The target, an SGF29 C-terminal domain-containing protein from Mucoromycotina: MLQPRNVIAVHEADEIHGAEISVGNDVLALYPGTTCFYKATVITPPSKNKDTNYLSSYKVQFEDDNDQVKYVLARNVLEVPKPK

The starting binder, an antibody Fv: VH: QVQLTESGPGLVAPSQSLSITCTVSGFSLSDYRVHWVRQPPGKGLEWLVVITSRGNARYNSALKSRLSISKDNSKSQVFLKMNSLQTDDTAMYYCARGNVMDYWGQGTTLTVSS VL: DIELTQSPATLSVTPGDSVSLSCRASQSVEQVLHWYQQKSHESPRLLIKYADTLESGIPSRFSGSGSGTDFTLSINSVETEDFGMYFCQQSLYSQRTFGGGTKLEIK

Folding the sequences together gives this model.
């Protein structure tokens, strides 16, 4: 069961599409093959991605999937709202 | 201010168990993973275990049979237990926050001696 | 498990020298390699994350490079406050490992 903290409103994500999320930042990323976003850390942003099989994608490391590394399309990677 | 503070028994006899606590402030354990890392006197760093923000644990495979980790988010505390202590478990024990360990506690010394 | 081999074990320098510290992985860790500094009687401090990204608040004389199996931490113009131990650490695999460390000491 997903925890509520792993869901971000889609329309807020659209407002930040112009800025690339930096290496080492925590994000919510659409887990491949699912409809759900899970916490991950940015390893490589799209501008630095050298793998031509994964254009326009972030390379991220998922927290709770045994630290597995996956590529996720940039539109499916959302910045976590900053806590106070 | 992000802070982590380790507390433990200081001195423990061989074959006994270690219980140490990491108390955190300035962030929520529901948002950040926490690691335990130890350092024997004059030696390097050894990663022990991580507990993720959702409560899942990953252990150093060489020590897994002797380690357990848990946390209480409402108390802002992470708990490490290590069984069957021997003298070579003598070390400084640190807790550290985040995937890349950007904040560390000051550490707590454990001495295992008769 | 991934073994990280740091060299040299000890590096003796005069303040103002520029130095490079090596970390070699037994198999590829891609760019998921981090560097920490530990001064005498202190906790480790994160310097460089993901091979080449400087942590906020770390002086720009520190830099990192490399990917795969070979990584370098560089310090341009060592200052007296830089003496201490330096450790690399990989987190590509769940079995996180540290290198054995390089001691940077005054000549």
């Amino acid at each position: 069961m997903l925890q509520p903290r792993n869901v971000i409103a889609v329309h807020e994500a659209d407002e930040i599409h112009g800025a690339e999320i930096s290496v080492g930042n925590d994000v919510l990323a659409l887990y491949p093959g699912t409809t759900c976003f899970y916490k991950a850390t940015v390893i490589t942003p799209p501008s630095k991605n050298k793998d031509t099989n994964y254009l326009s994608s972030y390379k991220v490391q998922f927290e709770d999937d045994n630290d597995q590394v996956k590529y996720v399309l940039a539109r499916n990677v959302l910045e976590v709202p900053k806590p106070k | 201010q992000v802070q982590l503070t380790e507390s433990g028994p200081g001195l423990v006899a061989p074959s006994q168990s270690l219980s140490i606590t990491c108390t955190v402030s300035g962030f929520s354990l529901s948002d950040y993973r926490v690691h335990w890392v130890r350092q024997p006197p004059g030696k390097g760093l050894e990663w022990l275990v991580v507990i993720t923000s959702r409560g899942n644990a990953r252990y150093n495979s060489a020590l897994k049979s002797r380690l357990s980790i848990s946390k209480d988010n409402s108390k802002s505390q992470v708990f490490l237990k290590m069984n069957s202590l021997q003298t070579d478990d003598t070390a400084m024990y640190y807790c550290a926050r985040g995937n890349v360990m950007d904040y560390w506690g000051q550490g707590t010394t454990l001495t295992v001696s008769s | 498990d991934i073994e990280l081999t740091q060299s040299p074990a000890t590096l003796s320098v005069t303040p103002g020298d520029s130095v490079s510290l090596s970390c070699r992985a037994s198999q590829s860790v891609e760019q998921v390699l981090h560097w920490y500094q530990q001064k005498s009687h202190e906790s480790p401090r994160l310097l460089i994350k993901y091979a080449d990204t400087l942590e906020s608040g770390i002086p720009s004389r520190f830099s990192g490079s490399g990917s795969g199996t070979d990584f370098t931490l560089s310090i341009n113009s060592v200052e007296t406050e830089d003496f201490g131990m330096y450790f690399c650490q990989q987190s590509l695999y769940s079995q996180r490992t540290f290198g054995g460390g390089t001691k940077l000491e005054i000549k």

The site spans strands and loops, with a nonpolar patch (Val23, Gly24, Ile43), an acidic stretch (Glu63, Asp64, Asp67) and scattered polar residues. Binder residues carry H: or L: for the heavy or light chain, each numbered sequentially; target residues have no prefix. All structures and outcomes here are computed, not measured.

## Variant 1: CDR-L1

The L:Glu30→Asp form of the binder is predicted to grip the target about as tightly as the start. The shorter acid keeps the salt bridge to Lys59, although neighboring L:Gln31 loses its hydrogen bond to that lysine. The starting design remains the running best.

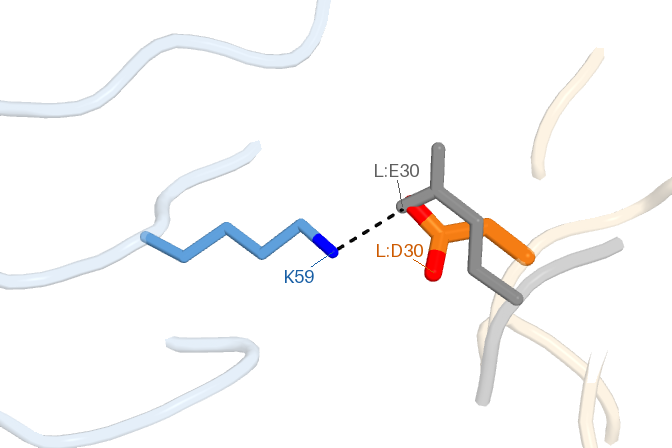
L:Glu30→Asp beside Lys59, with the old side chain gray, the new one orange and target residues blue. In every panel, a dashed line is a polar contact in that particular model; the text counts only contacts that most of the models share.

## Variant 2: both chains

If the binder undergoes H:Ser30→Met, H:Arg54→Gly, H:Asn99→Leu and L:Thr53→Tyr, its complex is expected to form less readily. Glycine gives up the salt bridge to Asp64, and leucine trades a hydrogen bond to Gln61 for contact with Gln61, Glu63 and Asp67. Tyrosine rests against Ser22 and Val23, methionine grazes Arg5, and the binder shifts position. Lost polar pairings may outweigh the added packing, and the set is dropped.

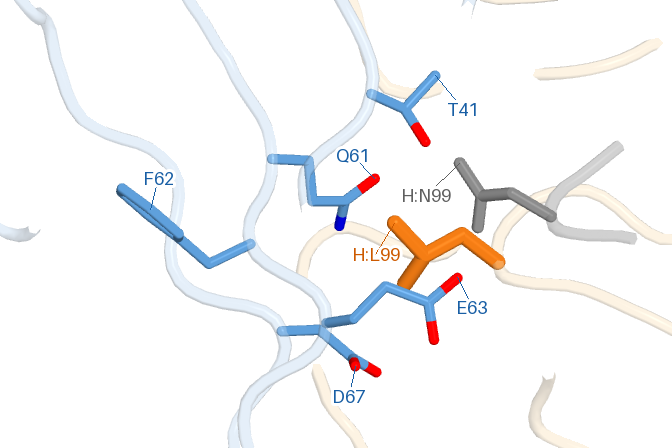
H:Asn99→Leu with Thr41, Gln61, Phe62, Glu63 and Asp67.

## Variant 3: CDR-H1

What is modeled here is H:Tyr32→Lys, and it appears to enhance binding. Tyrosine only brushes Asp26 and Lys39, whereas lysine forms a salt bridge with Asp26. Pairing this acid seems to outweigh the polar contacts lost at Gln61, Glu63 and Asp64. This becomes the running best.

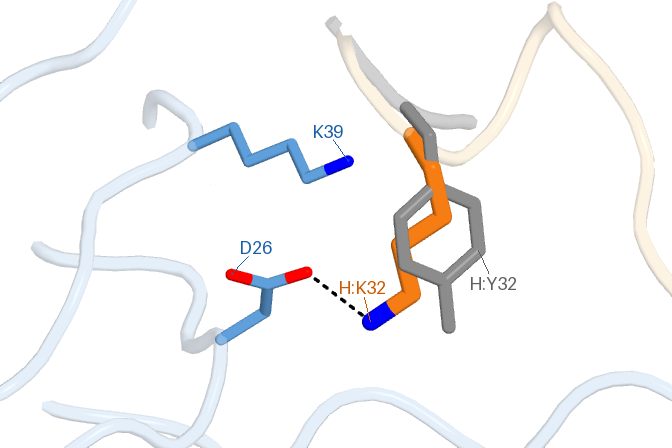
H:Tyr32→Lys with Asp26 and Lys39.

## Variant 4: CDR-H2 and CDR-L3

Here H:Ser53→Gly with L:Ser91→Asp sharply lowers predicted binding. H:Ser53 hydrogen-bonds to Glu63 through both side chain and backbone, while glycine makes no lasting contact. L:Asp91 keeps the backbone bond to Gln61 but adds negative charge near an acidic surface. Either change could be responsible, and neither is kept.

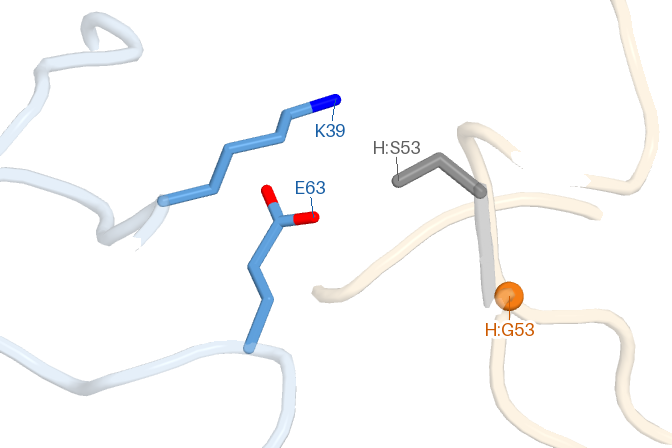
H:Ser53→Gly with Lys39 and Glu63.

## Variant 5: two arginines

The form carrying H:Arg58→Lys and L:Arg96→Lys is predicted to grip more tightly. H:Lys58 retains the hydrogen bond to Asn66, and L:Lys96 the salt bridge to Asp67. Elsewhere, H:Arg33 regains its salt bridge to Glu63 and H:Asn99 its bond to Gln61, so the slimmer lysines may let their neighbors settle. Both join the running best.

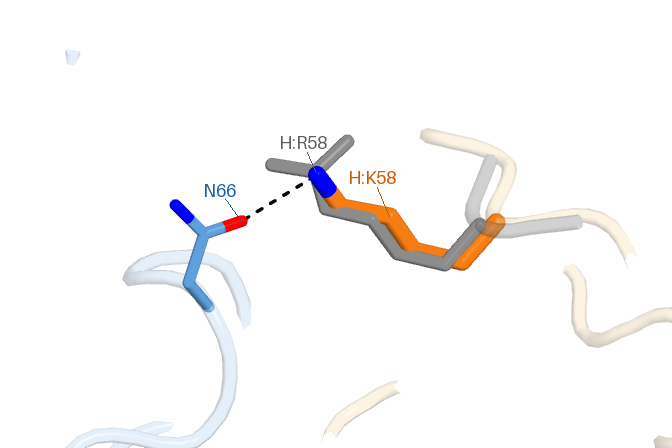
H:Arg58→Lys beside Asn66.

## Variant 6: CDR-H2, CDR-L2 and CDR-L3

With H:Thr52→Arg, H:Arg54→His, L:Tyr50→Phe and L:Ser94→Leu, the complex is expected to form about as readily. H:Arg52 bonds to the Glu63 backbone instead of Asp64, and histidine holds Asp64 by a hydrogen bond in place of a salt bridge. Phenylalanine covers the nonpolar patch plus Thr41, and leucine leans on Asn66. Gains and losses may cancel, and the running best stands.

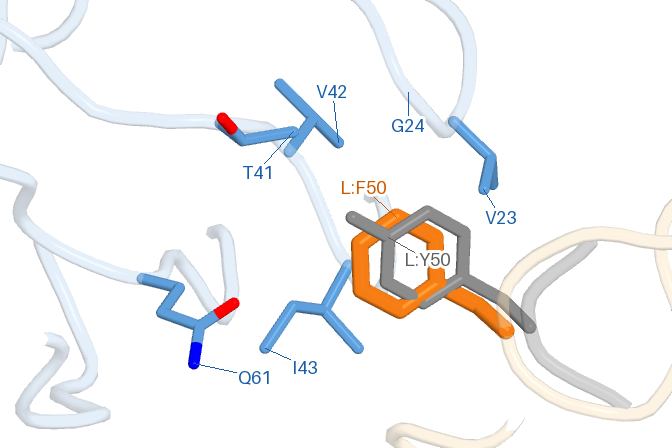
L:Tyr50→Phe with Val23, Gly24, Thr41, Val42, Ile43 and Gln61.

## Variant 7: CDR-H2

Modeling H:Thr52→Leu suggests enhanced binding. Leucine gives up threonine's hydrogen bond to Asp64 but still lies against Glu63, whose side-chain carbons offer some nonpolar surface. New bonds link H:Ser53 to Lys39 and H:Asn99 to Thr41, though these also appear in variant 6 and cannot fully explain the gain. Leucine is carried forward.

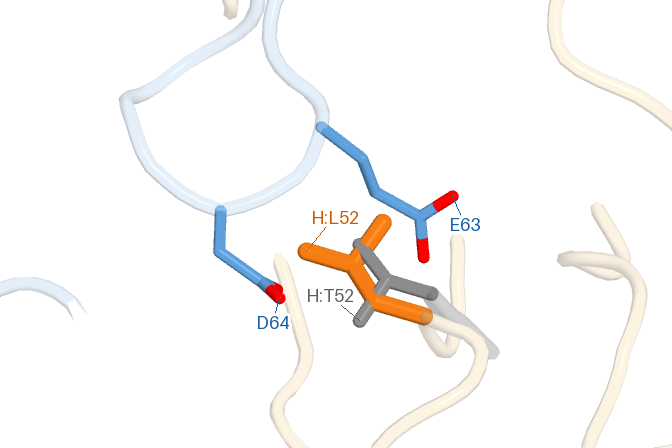
H:Thr52→Leu with Glu63 and Asp64.

## Variant 8: across the site

Together, H:Asn56→Arg, L:Glu30→Asp, L:Tyr50→Phe and L:Ser94→Gly raise predicted binding. Glycine turns a glancing contact with Asn66 into a backbone hydrogen bond, and adjacent L:Tyr93 settles against Gln68. Phenylalanine keeps the ring's packing while losing a hydrogen bond to Gln61. Aspartate still pairs with Lys59, and arginine finds no stable partner. The credit cannot be divided, and all four enter the running best.

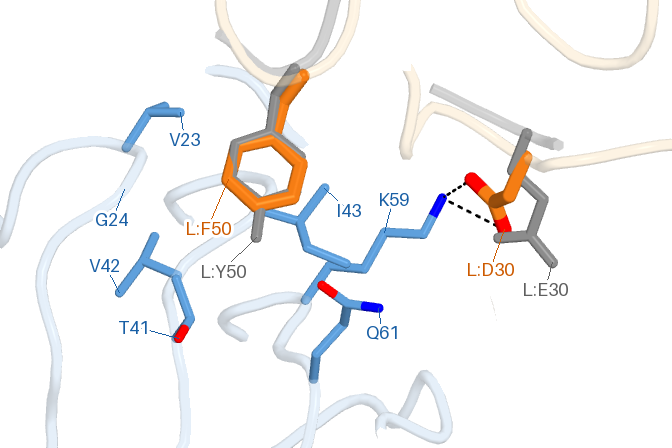
L:Tyr50→Phe and L:Glu30→Asp with Val23, Gly24, Thr41, Val42, Ile43, Lys59 and Gln61.

## Variant 9: CDR-H2 and the light framework

The H:Arg54→Pro, L:Lys49→Arg form is predicted to grip far less tightly. Proline loses the salt bridge to Asp64, although H:Arg56 takes it up, and L:Arg49 extends the contact with Val23 to Gly24. These contacts hardly explain so large a drop; proline's rigid backbone may strain the loop. Both replacements are discarded.

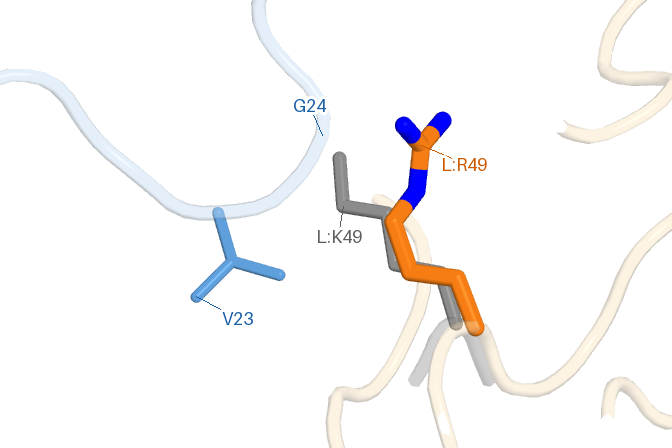
L:Lys49→Arg with Val23 and Gly24.

## Variant 10: two sites on each chain

If the binder undergoes H:Leu52→Asn, H:Ser53→His, L:Phe50→His and L:Tyr93→Glu, its complex is expected to form much less readily. Asparagine restores a bond to Asp64, while H:His53 keeps the bonds to Glu63 but loses the one to Lys39. L:His50 no longer covers Gly24 or Thr41, and glutamate only skims Gln68. Crowding at H:53 and thinner packing at L:50 are plausible causes. The running best is unchanged.

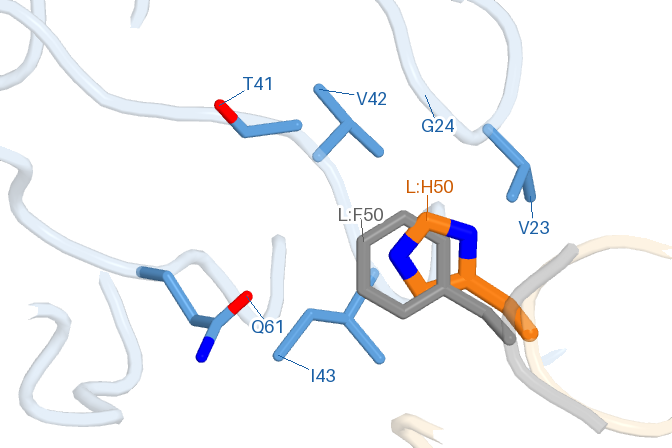
L:Phe50→His with Val23, Gly24, Thr41, Val42, Ile43 and Gln61.

## Variant 11: CDR-L3

In the model, L:Tyr93→Asp leaves binding essentially unaffected. The ring's contact with Gln68 disappears, and aspartate only brushes Asn66 and Asp67. That packing therefore seems to contribute little. Tyrosine stays.

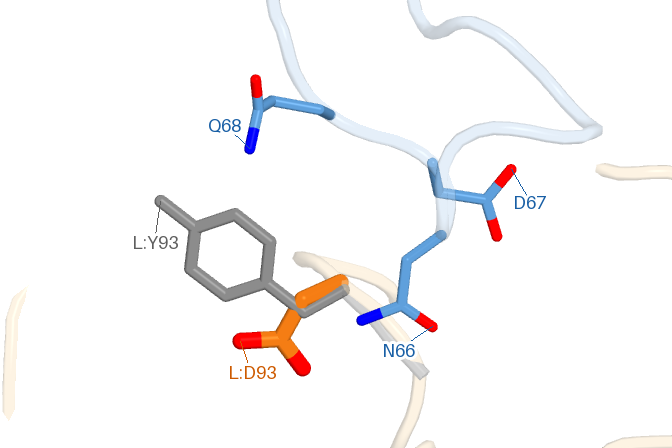
L:Tyr93→Asp with Asn66, Asp67 and Gln68.

## Variant 12: CDR-H2

Here H:Ser53→Gln greatly lowers predicted binding. Glutamine still hydrogen-bonds to Glu63 but loses serine's backbone bond to it and the link to Lys39. On either side, H:Leu52 leaves Glu63 and H:Arg54 releases Asp64. With the glycine and histidine variants, this suggests that a short hydroxyl side chain seats the loop. Serine is retained.

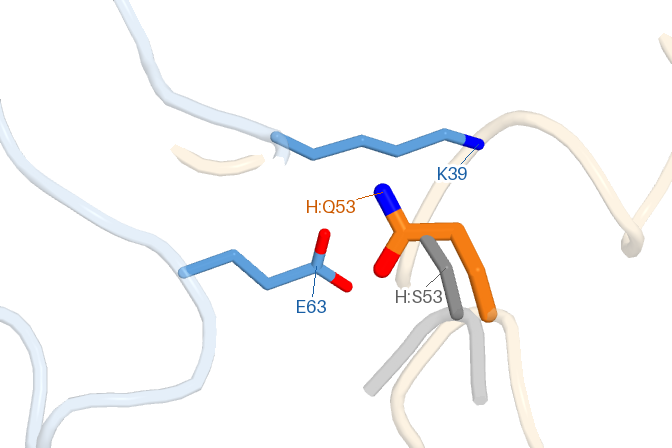
H:Ser53→Gln with Lys39 and Glu63.

## Variant 13: CDR-H2

The H:Lys58→Ile form is predicted to grip about as tightly. In the running best, lysine now only grazes Asn66, and isoleucine does the same, so charge seems unimportant here. Lysine remains.

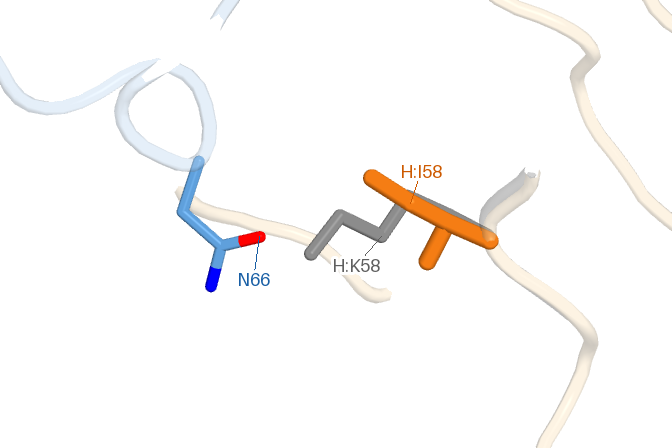
H:Lys58→Ile beside Asn66.

## Variant 14: CDR-L2

After L:Phe50→Glu, the complex is expected to form less readily. Like histidine, glutamate reaches Val23 and Ile43 but not Gly24 or Thr41, and H:Asn99 again loses its bond to Thr41. A charged group is probably a poor substitute for a broad ring over this mostly nonpolar surface. Phenylalanine is kept.

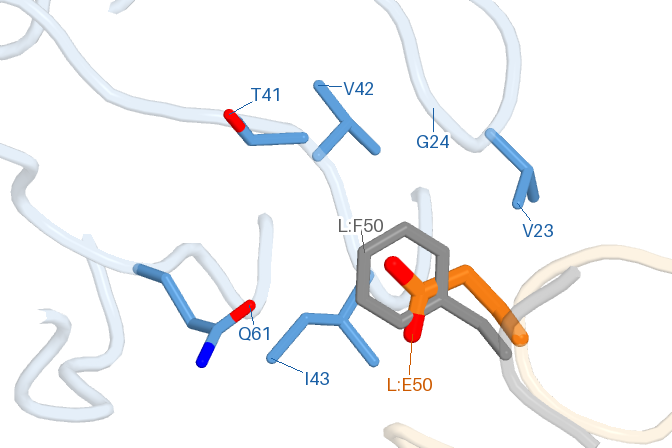
L:Phe50→Glu with Val23, Gly24, Thr41, Val42, Ile43 and Gln61.

## Variant 15: CDR-L3

What is modeled here is L:Ser91→Gly, and binding appears about the same. The hydrogen bond to Gln61 comes from the backbone, so it survives removal of the side chain. The running best keeps serine.

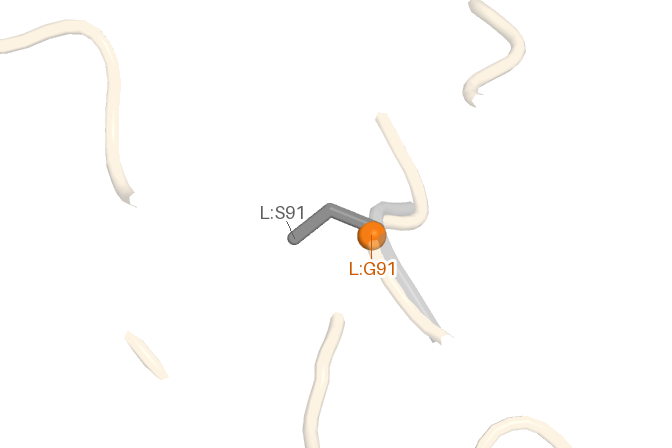
L:Ser91→Gly, with no target residue close enough to be drawn.

## What this target wants

The best design overall is variant 8, predicted to bind far better than the start, with a confidently modeled interface. It carries H:Lys32, H:Leu52, H:Arg56, H:Lys58, L:Asp30, L:Phe50, L:Gly94 and L:Lys96.

Its sequence: VH: QVQLTESGPGLVAPSQSLSITCTVSGFSLSDKRVHWVRQPPGKGLEWLVVILSRGRAKYNSALKSRLSISKDNSKSQVFLKMNSLQTDDTAMYYCARGNVMDYWGQGTTLTVSS VL: DIELTQSPATLSVTPGDSVSLSCRASQSVDQVLHWYQQKSHESPRLLIKFADTLESGIPSRFSGSGSGTDFTLSINSVETEDFGMYFCQQSLYGQKTFGGGTKLEIK

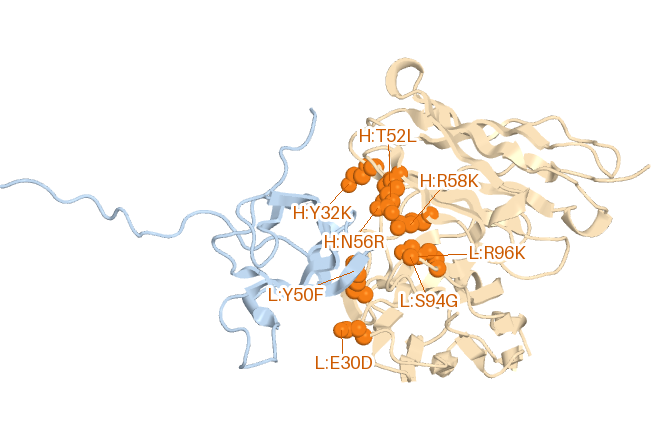
The final complex, with the target pale blue, the binder pale orange and side chains that differ from the start as orange spheres.

The predictions favor complementary charges: H:Lys32 for Asp26, H:Arg33 for Glu63 and Asp67, H:Arg54 for Asp64, L:Lys96 for Asp67, and an acid at L:30 for Lys59. Of these, only H:Lys32 has its benefit shown by a single replacement.

They also favor leucine at H:52 against Glu63, serine at H:53 between Lys39 and Glu63, and a six-membered aromatic ring at L:50 over Val23, Gly24, Thr41 and Ile43. H:Asn99, L:Gln31 and the backbones of L:91 and L:94 supply further hydrogen bonds, while H:58, L:91 and L:93 tolerate the single replacements tried.

The clearest things to avoid are a longer side chain at H:53 and an acid at L:50. Glycine or proline at H:54 is also suspect, though each is seen only alongside other replacements.